The surface this minibinder covers is a helical face rich in lysine and arginine, with an exposed phenylalanine, a polar loop and a proline-rich chain end alongside. It belongs to the H15 domain of Single myb histone 3 from Zea mays. All structures and outcomes here are computed, and no experiment backs them.

Target sequence: TPPKYGAMIMEALSELNQPNGSDIDAIFDFIKQRHVVQSTFRRFLPSKLRRLADSNKIEKVDNFYRLPD

Starting binder, 94 residues: SEEEKEEYLEYFLDNLEMMAKYGVGEKEIKEILESIKNFSLKQLKEFYKGFNNLIPKELNEELQKEKDKEKQKEIVKKFIKKALKLLKEVIKSQ

A model of the two together, with the target as the first chain:
Amino acid sequence: TPPKYGAMIMEALSELNQPNGSDIDAIFDFIKQRHVVQSTFRRFLPSKLRRLADSNKIEKVDNFYRLPD
Amino acid sequence: SEEEKEEYLEYFLDNLEMMAKYGVGEKEIKEILESIKNFSLKQLKEFYKGFNNLIPKELNEELQKEKDKEKQKEIVKKFIKKALKLLKEVIKSQ
């Protein structure tokens, strides 16, 4: 089965729990330390974060991402 | 299950959108995405097995070695064509 990258992103944001959110590099580093990821992961992570934000599953402010509320 | 199908579709969307950002092969990418929306779980698993084995690692390695934007587009186009060939093989085998 494919890796569940959406779930990994939600886990990262929840555990990093930064008041102003986390940037892409922090999210990537967190996930890479805990999960086996495909080699293209860093290349598609920005567009995946954009899709999650566009669907209101996460919030984006400037270059930082965080869970809603 | 429907949830399993969604996981495979998200995998392909992640990889194909990344390739689409290079501005090449848009017709082929659209064809792939439209086809897999109608795939059975068996077809999605078969396409995933072929795609994941042949594409992400080699694509990343070739792109890391190339700094010229036009040559990067040719690399991406090559891998989009490989993906389309795999798609057609899955369709024919079913």
């Amino acid at each position: 089965t494919p890796p569940k990258y959406g779930a990994m992103i939600m886990e990262a944001l929840s555990e990093l729990n930064q008041p102003n959110g986390s940037d892409i590099d922090a999210i990537f580093d967190f996930i890479k330390q805990r999960h086996v990821v495909q080699s293209t992961f860093r290349r598609f992570l920005p567009s995946k974060l954009r899709r999650l934000a566009d669907s209101n599953k996460i919030e984006k402010v400037d270059n930082f991402y965080r869970l809603p509320d | 299950s429907e949830e399993e199908k969604e996981e495979y579709l998200e995998y392909f969307l992640d990889n194909l959108e990344m390739m689409a950002k290079y501005g090449v092969g848009e017709k082929e990418i659209k064809e792939i995405l439209e086809s897999i929306k109608n795939f059975s779980l068996k077809q999605l698993k078969e396409f995933y097995k072929g795609f994941n084995n042949l594409i992400p690692k080699e694509l990343n390695e070739e792109l890391q070695k190339e700094k010229d934007k036009e040559k990067q587009k040719e690399i991406v186009k090559k891998f989009i064509k490989k993906a389309l060939k795999l798609l057609k093989e899955v369709i024919k085998s079913q």

At the start, the binder's helix 1 sets Glu7, Glu10, Asp14 and Glu17 against the target's Lys4, Lys48 and Arg51, while helix 3 meets the target's Ser39, Thr40 and Arg43. Each candidate makes three substitutions in the working design, the best binder so far, so explanations for any single substitution are inferences.

What happens to binding with Leu13Ala, Asn15Tyr and Met18Ala? It is predicted to drop sharply, and the starting design stays. No reliable binding arrangement emerges. In helix 1, the alanines remove hydrophobic surface that lay against the target's Arg51, Thr40, Arg43 and Phe44, while bulky tyrosine replaces an amide that hydrogen-bonded to the target's Gln38 and Thr40.

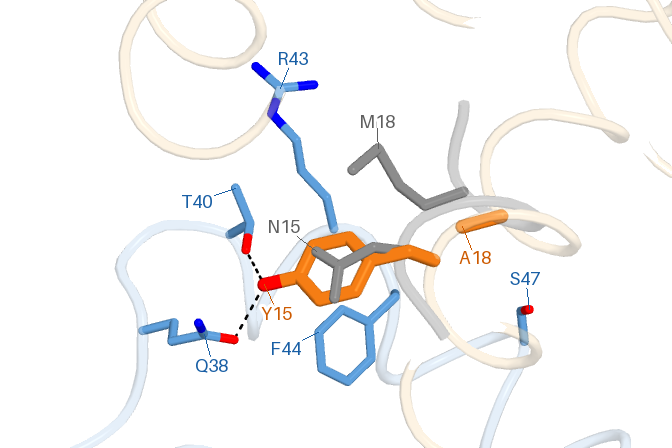
Asn15Tyr and Met18Ala near target Gln38, Thr40 and Phe44, with old side chains gray, new ones orange and target residues blue. Each close-up shows one of several predicted models, with close polar atoms joined by dashes; the discussion ignores those that don't recur across predictions.

What happens to affinity when Phe12Leu, Glu17Asp and Lys21Ser are introduced? Predicted affinity rises, and this becomes the working design. The shorter Asp17 keeps the salt bridge to target Arg51 and adds a hydrogen bond to target Ser47. Ser21 hydrogen-bonds to target Arg43, where lysine had no lasting contact, and position 12 stays off the interface. Short polar groups may suit this basic face.

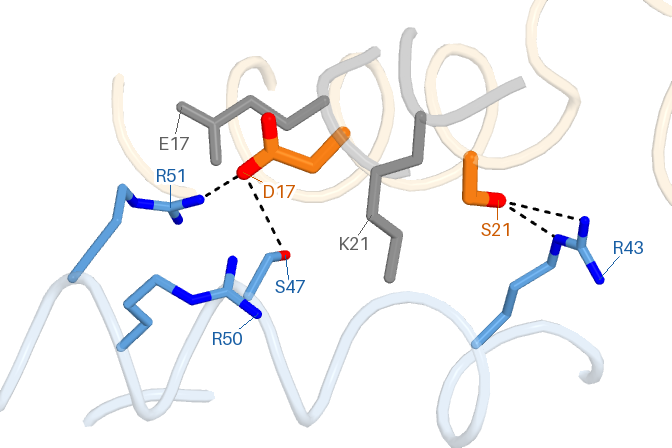
Glu17Asp and Lys21Ser beside target Arg43, Ser47 and Arg51.

Suppose Ser21Lys, Asn53Pro and Gln64Ser were present. Would the binder be poorer? Yes, far poorer by prediction, so none is kept. Lys21 gives up the hydrogen bonds to target Arg43 and brings positive charge near target Arg50. Ser64 trades target Ser39 for Arg43, and Pro53, though off the interface, may distort helix 3.

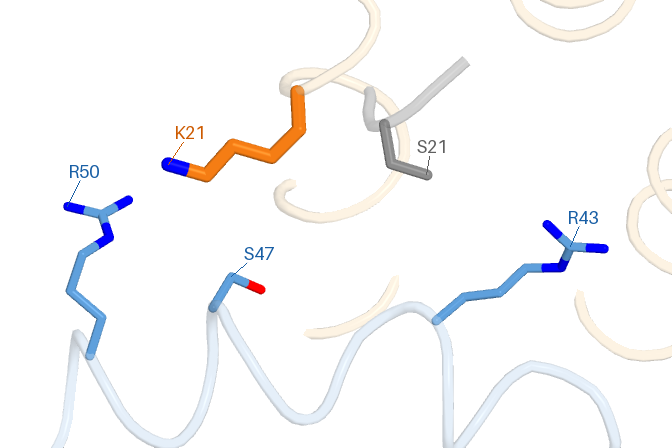
Ser21Lys with target Arg43, Ser47 and Arg50.

Gain, loss or no change from Leu13Ala, Asn15Tyr and Asn53Glu? A predicted loss, and the candidate is dropped. Tyr15 lies against target Phe44 but forfeits the hydrogen bond to target Gln38, while Ala13 and Glu53 find no partner. The binder shifts, perhaps to accommodate the ring, and its Glu10 loses the salt bridge to target Arg51.

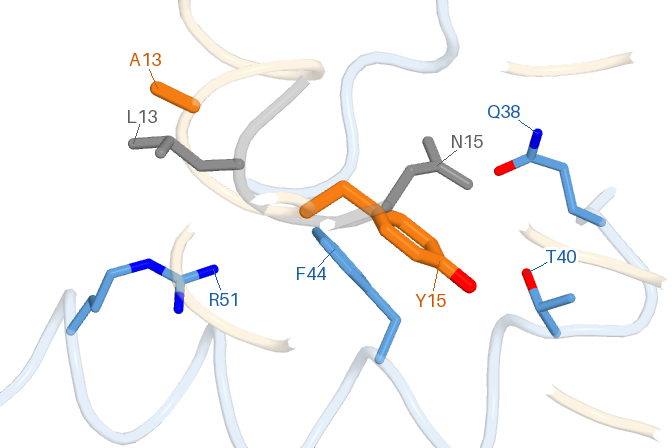
Asn15Tyr and Leu13Ala among target Gln38, Phe44 and Arg51.

How does binding respond to Leu33Met, Gln64Asn and Lys69Glu? It is expected to fall steeply, so the working design stands. The local contacts do not explain why: Asn64 retains the hydrogen bond to target Ser39, and positions 33 and 69, in helices 2 and 4, are off the interface. Elsewhere, salt bridges to the target's Lys57 and Arg51 disappear, while one to its Arg50 forms.

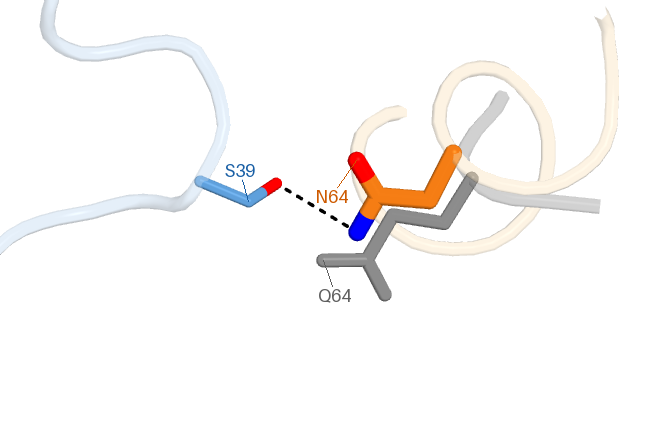
Gln64Asn next to target Ser39.

Where does affinity go with Leu13Lys, Asn15Tyr and Met18Ala? Modelled affinity falls a long way, and the set is discarded. Tyr15 reaches target Thr40 and Phe44, but Ala18 retains only Phe44 among methionine's partners, and Lys13 adds an unpaired positive charge by a basic surface. The binder moves, and its Glu10 separates from target Lys48 and Arg51.

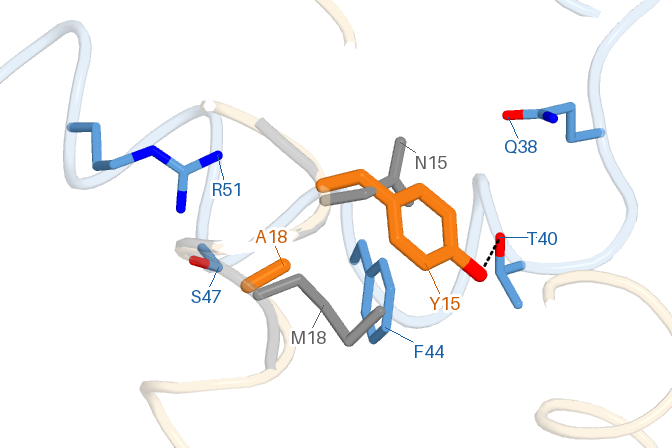
Met18Ala and Asn15Tyr near target Thr40 and Phe44, with the old binder overlaid on the new pose.

Would Glu7Tyr, Ser21Tyr and Tyr48Gln make a poorer binder? Yes, a much poorer one in the model, and they are left behind. The binder cannot be placed with confidence. The likely costs are Glu7's salt bridge to target Lys4, the fit of small Ser21 against target Arg43, and Tyr48's contact from helix 3 to target Pro2.

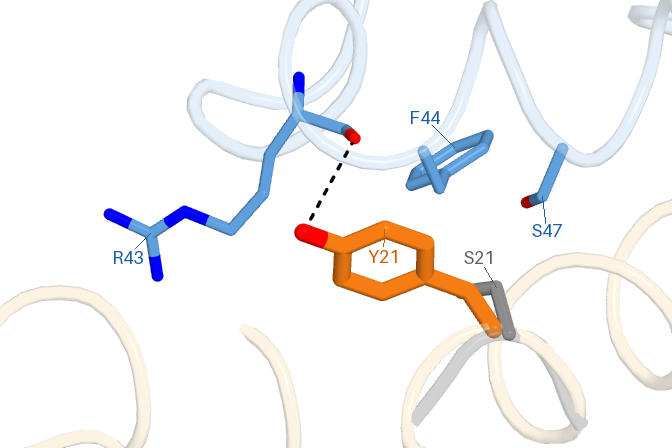
Ser21Tyr near target Arg43, Phe44 and Ser47, with the old binder overlaid on the new pose.

Do Asn15His, Ser21Thr and Asn38Lys bring gain, loss or no change? A computed loss, so they are not adopted. His15 exchanges target Gln38 for Tyr5 and Phe44, Thr21 preserves the hydrogen bonds to target Arg43, and the binder's Lys38 has no partner. The cost may lie elsewhere, as its Glu10 loses target Arg51 and its Asp17 stops hydrogen-bonding to target Ser47.

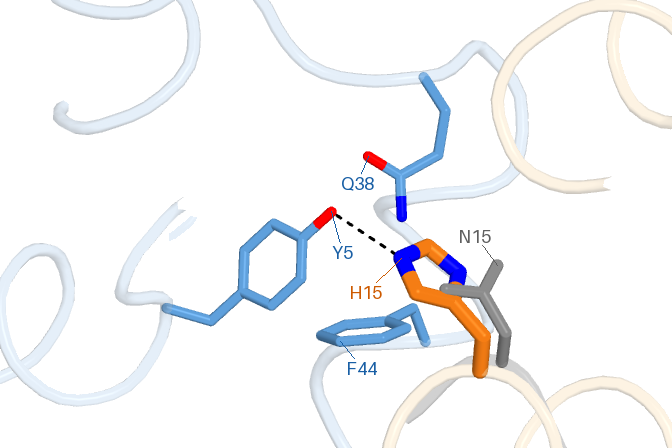
Asn15His with target Tyr5, Gln38 and Phe44.

What happens to binding with Tyr11Ala, Asn60Asp and Gln64Asp? It is predicted to go up, and all three carry forward. Both helix 3 aspartates form salt bridges with target Arg43, where the amides hydrogen-bonded to target Thr40 and Ser39, and the binder's Leu63 settles against that arginine. This plausibly outweighs Ala11's loss of target Pro3 and Tyr5, with only Pro2 retained.

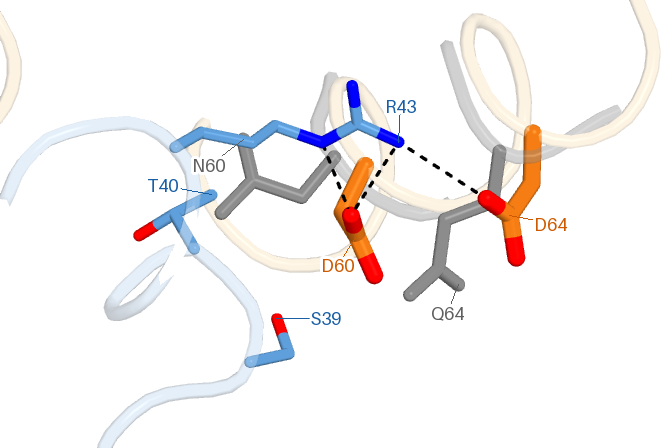
Asn60Asp and Gln64Asp near target Ser39, Thr40 and Arg43, with the old binder overlaid on the new pose.

What becomes of affinity with Glu7Asn, Glu26Lys and Ile91Lys? Predicted affinity holds about steady, and the working design stays. Asn7 only grazes target Pro2 and Lys4, giving up the salt bridge to the latter, while neither new lysine engages the target. That bridge at the rim of the interface seems dispensable here.

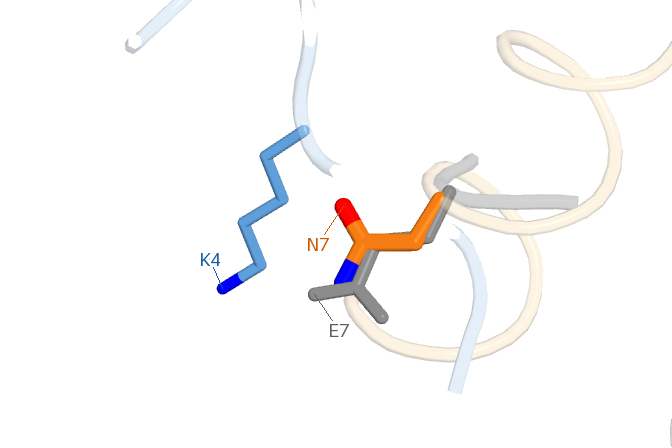
Glu7Asn beside target Lys4.

Suppose Leu13Ile, Asn15Ile and Asp64Asn were present. Would binding suffer? Yes, slightly by prediction, so they are passed over. Ile13 still rests on target Arg51. Ile15 touches target Phe44 but cannot keep asparagine's hydrogen bonds to the polar loop, and Asn64 reduces the salt bridge with target Arg43 to a hydrogen bond. Either change could account for the dip.

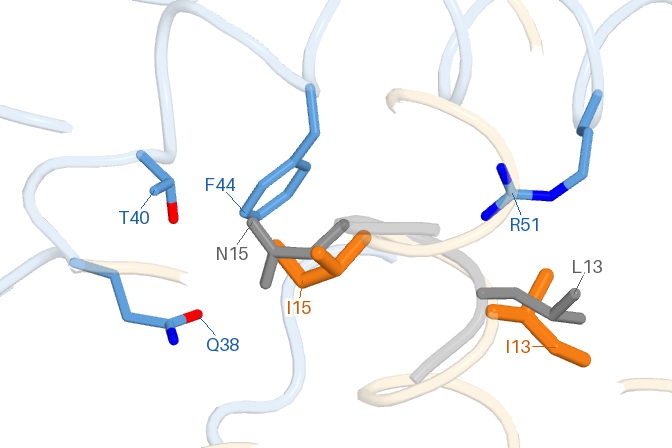
Asn15Ile and Leu13Ile among target Gln38, Thr40, Phe44 and Arg51.

Gain, loss or no change from Asp14Glu, Tyr48Trp and Asp60Arg? A large predicted loss, with no dependable complex, and nothing is kept. Asp14 fitted against target Phe44 while bridging target Lys48 and Arg51, a spacing that a longer acid may upset. Arg60 would probably repel target Arg43, and Trp48 could crowd target Pro2.

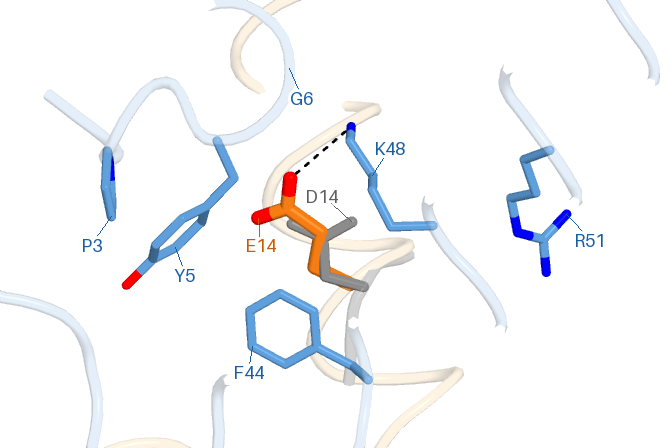
Asp14Glu with target Tyr5, Phe44, Lys48 and Arg51.

How does binding fare with Asn15His, Ser21Thr and Pro56Ala? It is expected to stay about level, leaving the working design in place. His15 maintains asparagine's contacts with target Thr40 and Phe44, and position 21 by now has no lasting partner. Both His15 and Ala56 let go of target Gln38, suggesting that those contacts matter little here.

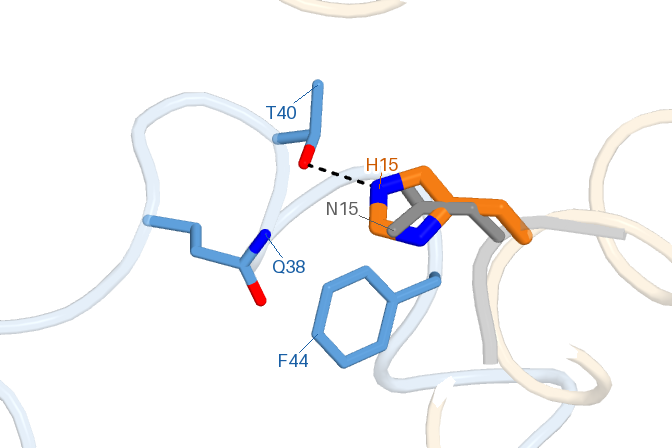
Asn15His beside target Gln38, Thr40 and Phe44.

What happens to affinity when Asn15His, Asp60Asn and Gln72Lys are introduced? Computed affinity rises, making this the working design. Asn60 lies across target Ser39 and Thr40 and hydrogen-bonds to target Arg43, while His15 again engages target Thr40 and Phe44. With the binder's Asp64 already pairing with Arg43, a second acid may be unnecessary. The gain comes despite Lys72, in helix 4, bringing positive charge near that arginine.

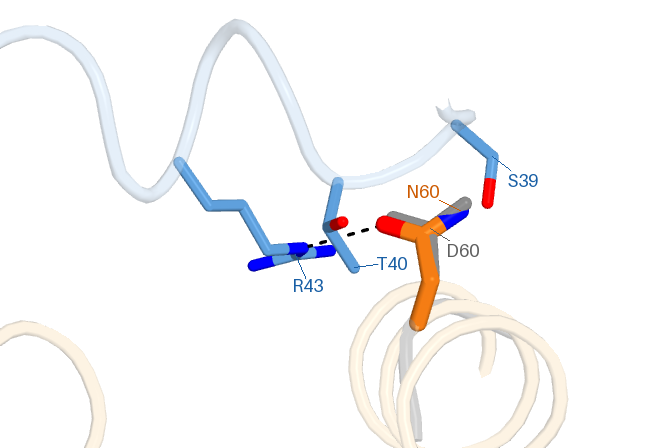
Asp60Asn with target Ser39, Thr40 and Arg43.

Would the binder be poorer with Asp17Glu, Asn60Asp and Asp64Ser? Yes, slightly in the model, so the working design holds. Glu17 still pairs with target Arg51. The salt bridge to target Arg43 moves from position 64 to 60, leaving Ser64 a hydrogen bond, and Asp60 lacks asparagine's contact with target Thr40. The charge may be better placed at 64.

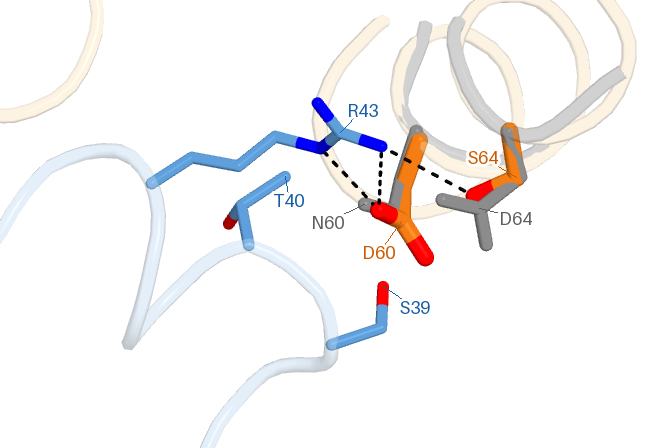
Asn60Asp and Asp64Ser near target Ser39, Thr40 and Arg43.

Is it gain, loss or no change with Asn53Tyr, Pro56Ala and Asn60Asp? A predicted loss, and the candidate is set aside. The contacts offer no clear cause, since Asp60 gains a salt bridge to target Arg43, Tyr53 stays off the interface and position 56 only brushes the polar loop either way. Removing proline might alter the shape of helix 3.

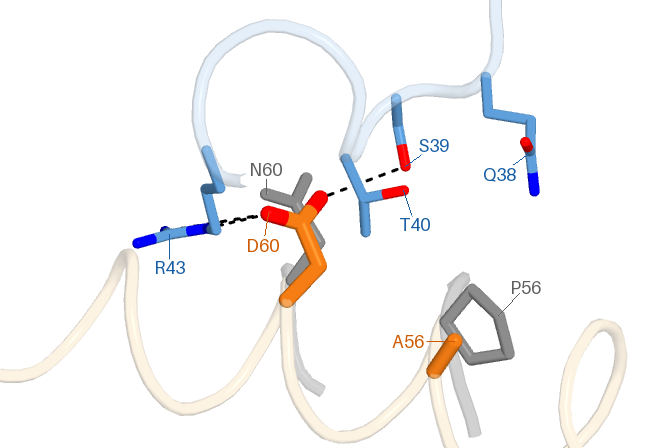
Asn60Asp and Pro56Ala beside target Gln38, Ser39, Thr40 and Arg43.

What happens to binding with Glu10Trp, Leu63Asp and Asp64Trp? It is predicted to fall sharply, and none is retained. The tryptophans lean on target Arg51 and Arg43 but sacrifice salt bridges to both and to target Lys48, while Asp63 loses leucine's contact with Arg43. Aromatic bulk appears a poor substitute for paired charges here.

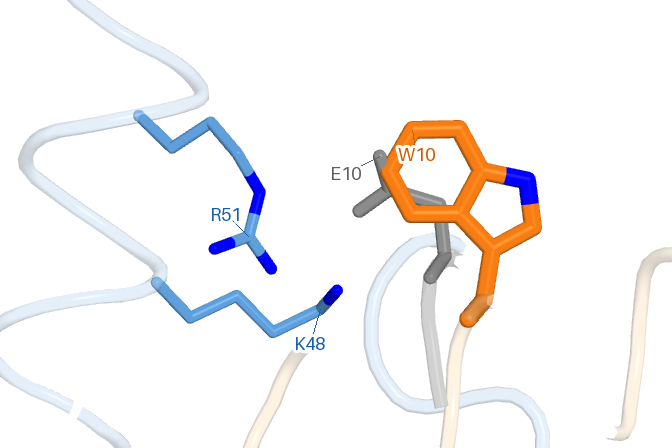
Glu10Trp with target Lys48 and Arg51.

The best design overall, predicted to bind far better than the start, carries Tyr11Ala, Phe12Leu, Asn15His, Glu17Asp, Lys21Ser, Gln64Asp and Gln72Lys.

Final sequence: SEEEKEEYLEALLDHLDMMASYGVGEKEIKEILESIKNFSLKQLKEFYKGFNNLIPKELNEELDKEKDKEKKKEIVKKFIKKALKLLKEVIKSQ

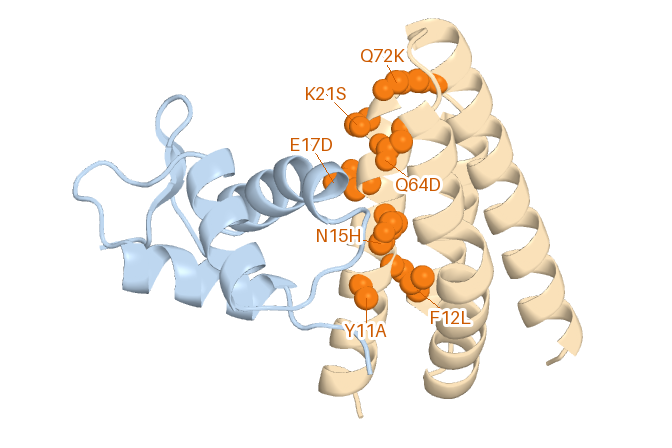
The final complex, with the target pale blue, the binder pale orange and side chains that differ from the start as orange spheres.

The predictions favor a binder with acids at 10, 14 and 17 facing the target's Lys48 and Arg51, and with Asn60, Leu63 and Asp64 surrounding the target's Arg43. They favor keeping Met18 over target Phe44, Leu13 against target Arg51, and Tyr8 and Tyr48 by target Pro2. Binder position 15 suits a moderately sized hydrogen-bonding side chain, asparagine or, depending on its neighbors, histidine, and position 21 suits a small polar one. Though always tested alongside other substitutions, the choices they disfavor are tyrosine at 15 or 21, positive charge at 13, 21 or 60, proline at 53, and tryptophan in place of the interface acids.